Biochemist: The target is an ester cyclase from Microbacteriaceae: MGHEQVVLDFMDDVLNNHNPANAGKYLTEGMAWHGGTVGTVAGRDNVAGLMGAVVGAIPDLHAELQDMAVQDDKVVVRLVVTGTLQGDLLGVTGTGQAVRWDAIDYYRLEDGLIAEEWAGEDFTAFLNTSGAYRAPWIQ

The starting minibinder, 64 residues long, is: SREEREIEALYEDVIEGLREKGLEPTDDDRERVLKIARNAVENGSANKYIVVDIALNVLREARQ

Where does it sit?

Structural biologist: Its third helix lies against a largely hydrophobic patch that includes target Trp33, Val38, Val41, Leu50 and Leu90, and the preceding loop hydrogen-bonds to a target strand. All structures and outcomes here are computed predictions about the interface, not measurements. Each round changes the parent, meaning the best design so far.

Biochemist: Does glutamate in place of Asn47 reduce the binder's affinity?

Structural biologist: Yes, predicted affinity falls sharply. Either loop residue rests against target Val38 and shares a backbone hydrogen bond with it, though binder Asn57 loses its packing against target Gly49. That hardly explains so large a drop.

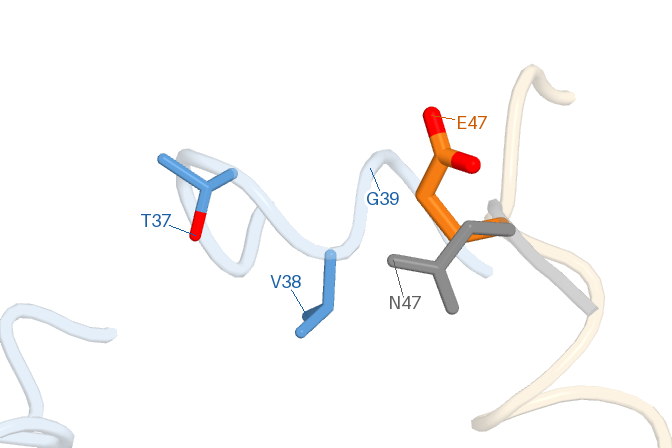
Glutamate (orange) in place of binder Asn47 (gray), with target Thr37, Val38 and Gly39 (blue). The close-ups each come from a single predicted structure, whose polar contacts are dashed; the discussion ignores those that don't recur across predictions.

Biochemist: How does phenylalanine in place of Tyr49, with glutamate in place of Val58, rank against the parent?

Structural biologist: Below it in predicted binding. Both sit in the third helix. Phenylalanine keeps tyrosine's contacts with target Leu90 and Gly91, while glutamate gives up valine's faint touch on target Gly49. The missing hydroxyl or the new charge could be responsible.

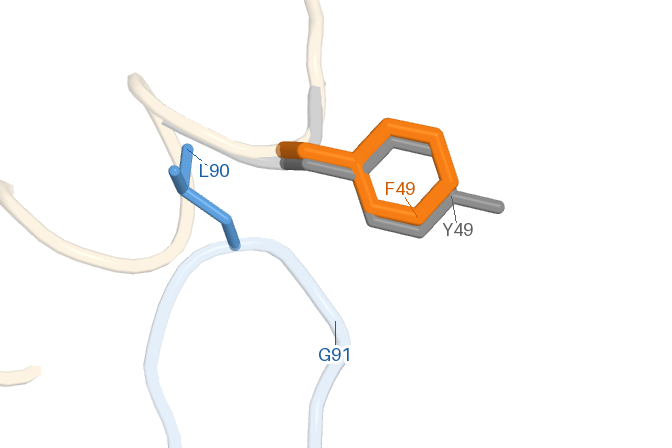
Phenylalanine in place of binder Tyr49, with target Leu90 and Gly91.

Biochemist: Should leucine in place of Tyr49, with aspartate in place of Asn57, enhance or reduce affinity?

Structural biologist: I expect a large reduction. Leucine only grazes target Leu90 and Gly91, which the ring covered. Farther along the helix, aspartate loses asparagine's hydrogen bond to the backbone of target Gly49, presumably because it has no side-chain donor. Either loss could matter.

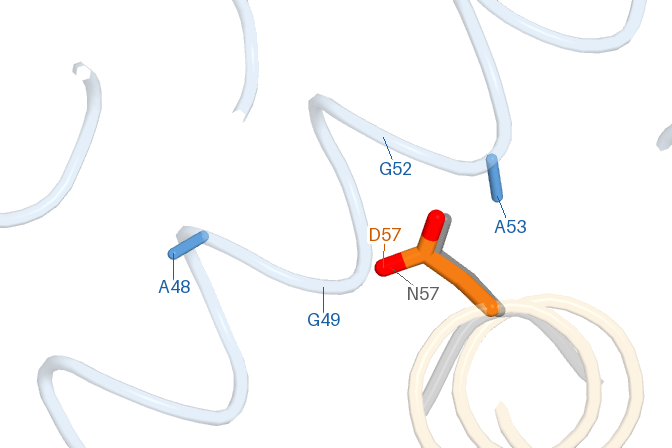
Aspartate in place of binder Asn57, with target Gly49, Gly52 and Ala53.

Biochemist: Should I expect a boost from aspartate in place of Ser45 and leucine in place of Ile50?

Structural biologist: No, expect a decline. In the loop, aspartate still bonds to the backbone of target Thr40. In the third helix, leucine meets the same hydrophobic residues as isoleucine. Its different branching may fit less well, but the contacts don't settle the cause.

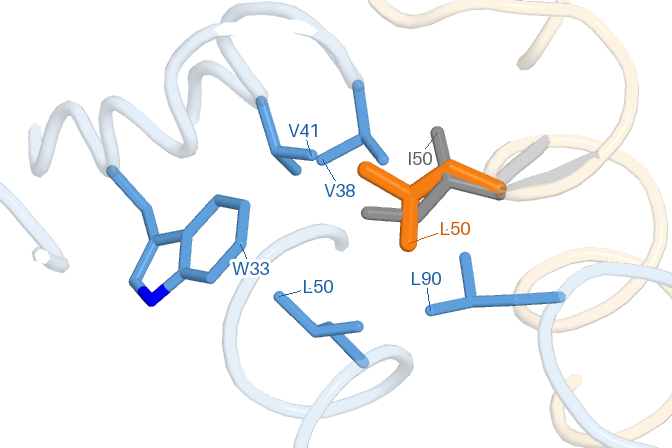
Leucine in place of binder Ile50, with target Trp33, Val38, Val41, Leu50 and Loop residue Leu90.

Biochemist: Gain, loss or no change from tryptophan in place of Asn39?

Structural biologist: A large predicted loss. This second-helix asparagine hydrogen-bonds to target Asn46. Tryptophan instead lies against target Ala42 and Asn46 and bonds to the Ala42 backbone. Despite the added contact, a small polar residue seems to suit this spot better.

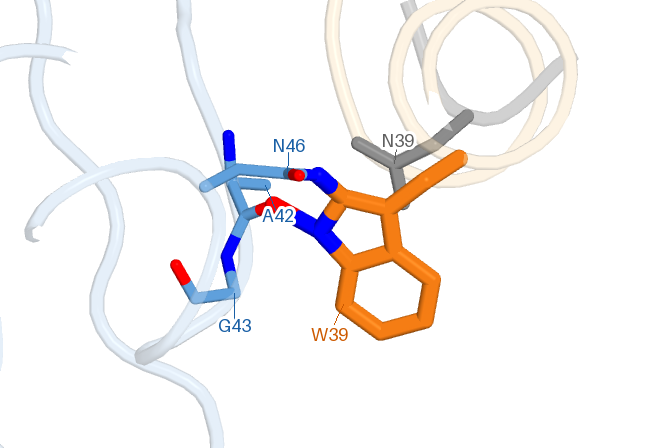
Tryptophan in place of binder Asn39, with target Ala42, Gly43 and Asn46.

Biochemist: Does methionine in place of Ile50 help, hurt or do neither?

Structural biologist: It hurts predicted binding. Methionine keeps target Trp33, Val38, Val41 and Leu50 but loses Leu90, and the binder's loop rearranges its hydrogen bonds. Isoleucine's compact, beta-branched shape probably fills this patch better than a flexible chain does.

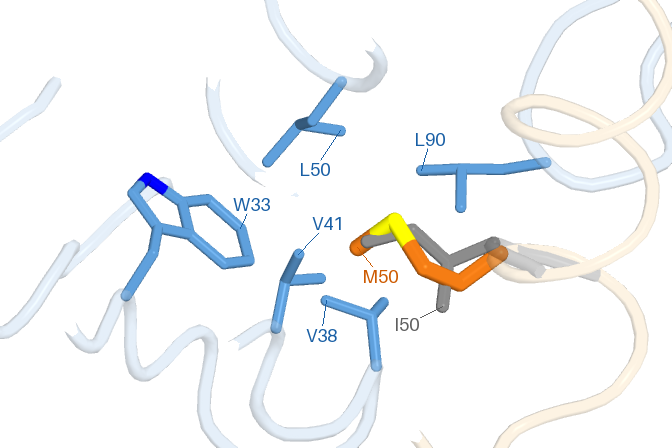
Methionine in place of binder Ile50, with target Trp33, Val38, Val41, Leu50 and Leu90.

Biochemist: Do glutamine in place of Asp53 and valine in place of Ile54 reduce affinity?

Structural biologist: Yes, the prediction is far worse, and the binder can't be placed reliably. In the parent's third helix, Asp53 touches target Leu89 and bonds to the Leu90 backbone, while Ile54 meets target Val41, Gly49 and Leu50. Disturbing either might undermine docking.

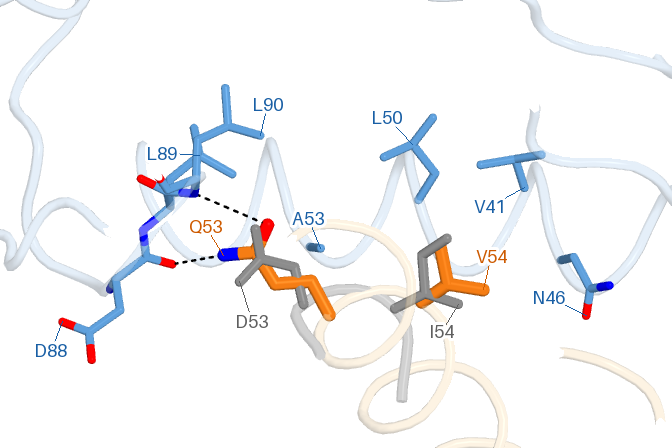
Glutamine in place of binder Asp53 and valine in place of Ile54, with target Val41, Leu50, Leu89 and Leu90.

Biochemist: Where does serine in place of Asn57, with lysine in place of Ala62, rank?

Structural biologist: Above the parent in predicted binding, so both carry forward. Serine keeps the hydrogen bond to the backbone of target Gly49 and adds one to that of Ala53; a short hydroxyl may suit this close approach between helices. Binder position 62, near the chain's end, has no lasting target contact either way. Meanwhile, binder Asn43 reaches target Ala42, and the loop trades backbone pairing with target Val38 and Thr40 for a bond from Asn47 to target Thr37. Neither change can take sole credit.

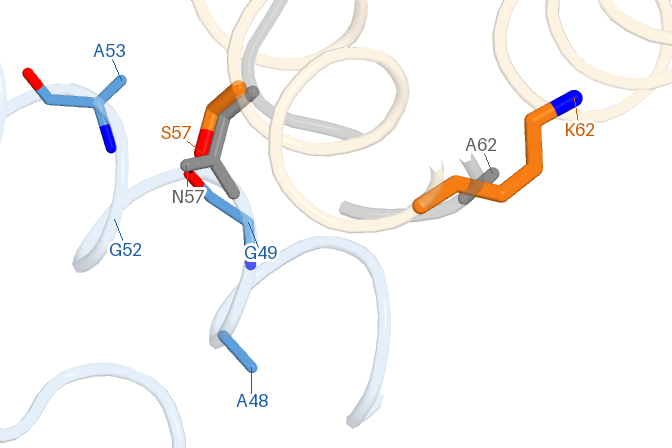
Serine in place of binder Asn57 and lysine in place of Ala62, with target Gly49, Gly52 and Ala53.

Biochemist: Is tyrosine in place of Lys21 likely to enhance or reduce affinity?

Structural biologist: It is expected to reduce it greatly. This first-helix lysine forms a salt bridge with target Asp88. Tyrosine touches and hydrogen-bonds to that aspartate, but apparently can't make up for the positive charge.

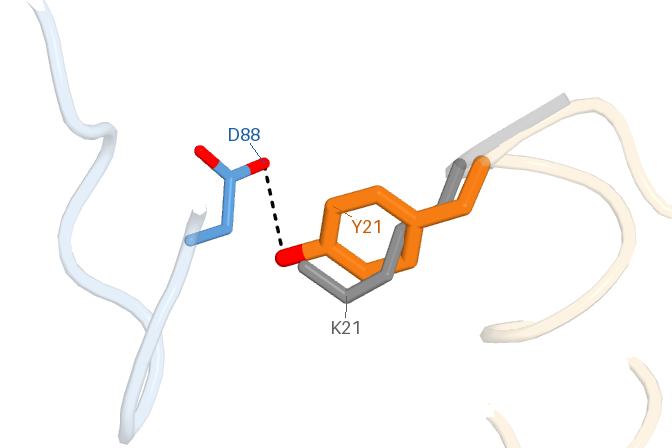
Tyrosine in place of binder Lys21, with target Asp88.

Biochemist: Should leucine in place of Asn47, with lysine in place of Ile54, boost binding?

Structural biologist: No, expect a steep decline, with no trustworthy docking arrangement. Leucine's side chain can't reproduce asparagine's bond to target Thr37, and lysine brings a charge to where isoleucine met target Val41 and Leu50. Both are plausible causes.

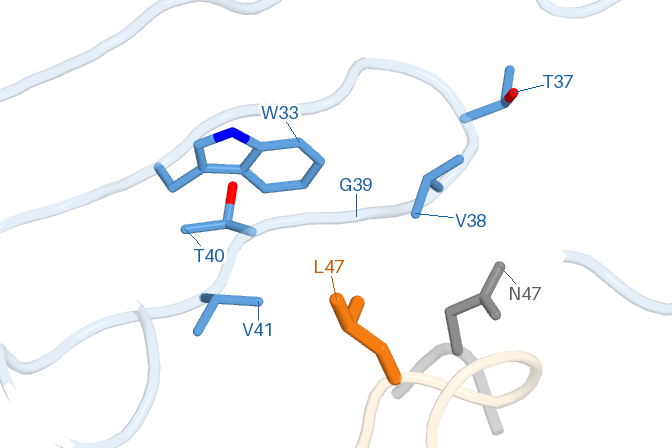
Leucine in place of binder Asn47, with target Thr37, Val38 and neighbouring residues.

Biochemist: Gain, loss or no change from arginine in place of Val58?

Structural biologist: A predicted gain, and this becomes the parent. Valine only brushes target Gly49, whereas arginine reaches Asp45 and hydrogen-bonds to Asn46 on that target helix. Its length and positive charge probably suit this polar, acidic spot.

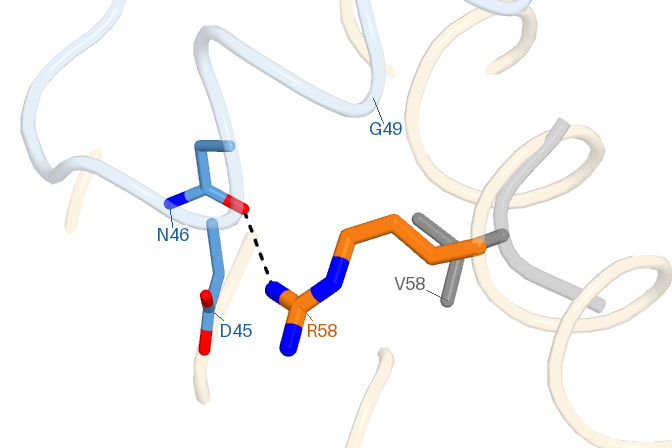
Arginine in place of binder Val58, with target Asp45, Asn46 and Gly49.

Biochemist: How would you rate tryptophan in place of Asn39 together with serine in place of Asn47?

Structural biologist: The pair hurts badly in the prediction. Tryptophan covers target Val41, Ala42 and Asn46, where asparagine now makes little contact. Serine pairs with the backbone of target Val38 but loses the Thr37 bond. Tryptophan fared poorly alone, so it may contribute here too.

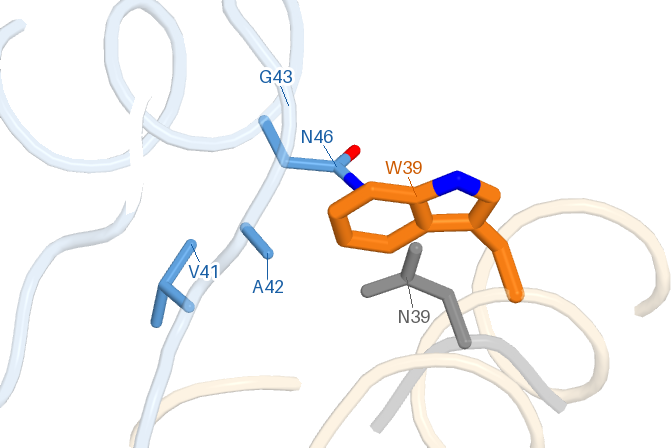
Tryptophan in place of binder Asn39, with target Val41, Ala42 and Asn46.

Biochemist: Does aspartate in place of Ser57 reduce affinity?

Structural biologist: No, predicted affinity is about steady. Aspartate stays against the target helix without serine's bond to Gly49, and binder Arg58 loses its bond to target Asn46. A new salt bridge from binder Arg32 to target Asp45 may compensate.

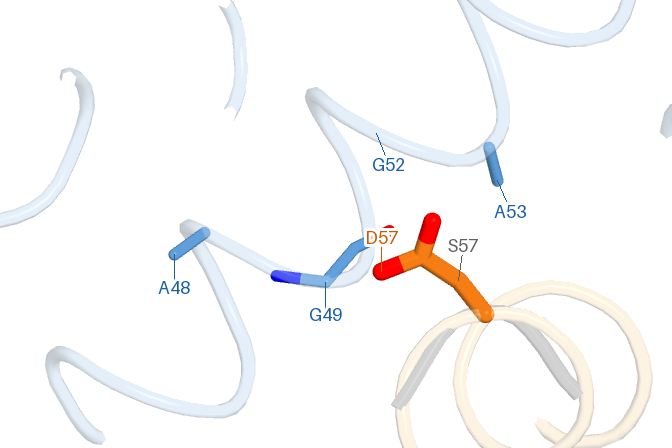
Aspartate in place of binder Ser57, with target Gly49, Gly52 and Ala53.

Biochemist: How does glutamate in place of Tyr49 rank?

Structural biologist: Far below the parent in modelled binding. Glutamate still touches target Leu90, but exchanges packing against Gly91 for a hydrogen bond to its backbone. This target loop seems to prefer a broad ring to a charged group.

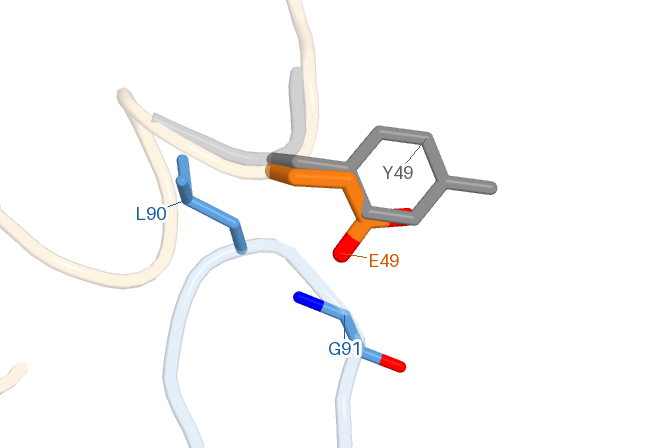
Glutamate in place of binder Tyr49, with target Leu90 and Gly91.

Biochemist: Would tryptophan in place of Ile36 enhance or reduce affinity?

Structural biologist: A large reduction is expected. Either second-helix residue only skims target Asn46, but with tryptophan, binder Ile50 loses target Trp33 and Val41. The extra bulk may disturb the hydrophobic centre indirectly.

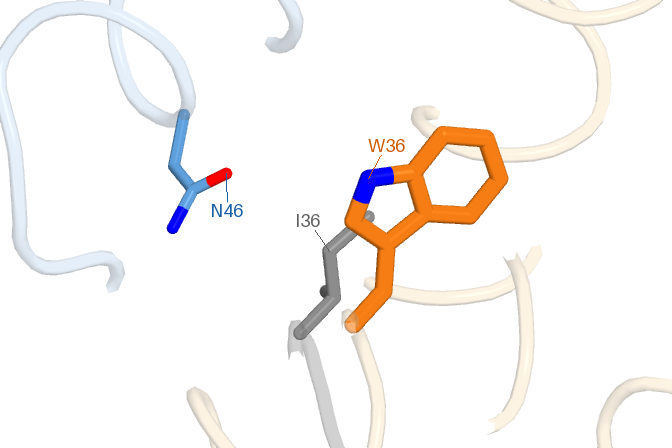
Tryptophan in place of binder Ile36, with target Asn46.

Biochemist: Should I expect glutamate in place of Arg32 to boost binding?

Structural biologist: Yes, a boost is predicted, and the change is kept. Neither the parent's arginine nor the glutamate contacts the target consistently from this second-helix position, so contacts don't explain the gain. An electrostatic effect is possible.

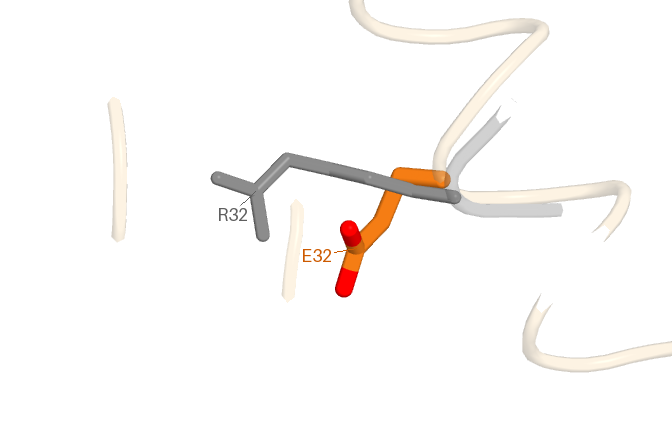
Glutamate in place of binder Arg32, with no target residue near enough to show.

Biochemist: On this parent, gain, loss or no change from aspartate in place of Ser57?

Structural biologist: A large predicted loss. Serine's bonds to the backbones of target Gly49 and Ala53 disappear, as does a salt bridge that binder Arg58 makes with target Asp45 in this parent. Binder Arg32 is no longer there to compensate, which may be why a previously tolerated change is now costly.

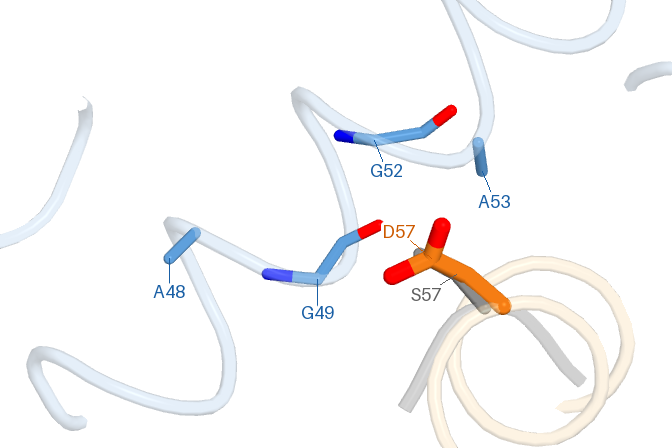
Aspartate in place of binder Ser57, with target Ala48, Gly49, Gly52 and Ala53.

Biochemist: And arginine in place of Ser57: helpful, harmful or neutral?

Structural biologist: Very harmful to predicted binding. Arginine bonds to the backbone of target Gly52 instead of Gly49 and Ala53, and binder Arg58 again loses its salt bridge. The side chain is probably too long for this close approach.

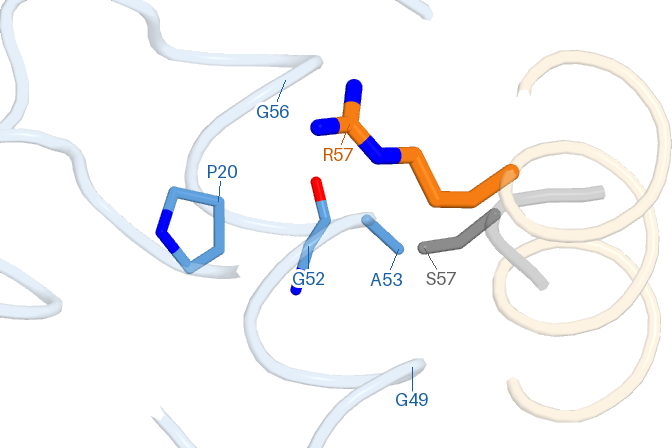
Arginine in place of binder Ser57, with target Gly49, Gly52 and Ala53.

Biochemist: Which design comes out best?

Structural biologist: The one with glutamate in place of Arg32, serine in place of Asn57, arginine in place of Val58 and lysine in place of Ala62. It is predicted to bind far better than the start, with a confidently modelled interface: SREEREIEALYEDVIEGLREKGLEPTDDDREEVLKIARNAVENGSANKYIVVDIALSRLREKRQ

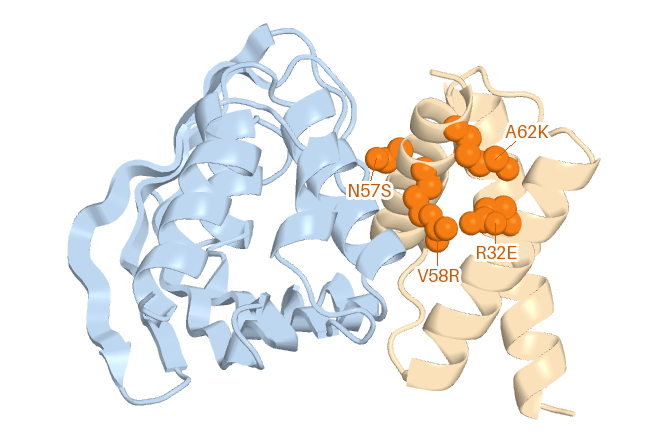
The final complex, with the target pale blue, the binder pale orange and side chains that differ from the start as orange spheres.

Biochemist: So what does this target want from a binder?

Structural biologist: The predictions favor isoleucines at binder positions 50 and 54 on the hydrophobic patch, with Tyr49 and Asp53 against the target loop around Leu90. Around that centre they favor positive charges, Lys21 facing target Asp88 and Arg58 facing target Asp45. Small polar side chains suit the target's exposed backbone: Ser45 and Asn47 in the binder's loop, and Ser57 in its third helix. Binder Glu32 is favored for unclear reasons, and Lys62 has no separate evidence.

On the binder, they argue against tryptophan at 36 or 39, glutamate at 47 or 49, methionine at 50, tyrosine at 21 and arginine at 57. Aspartate at 57 is tolerated alongside Arg32 but not Glu32, so judge each change in the design that will carry it.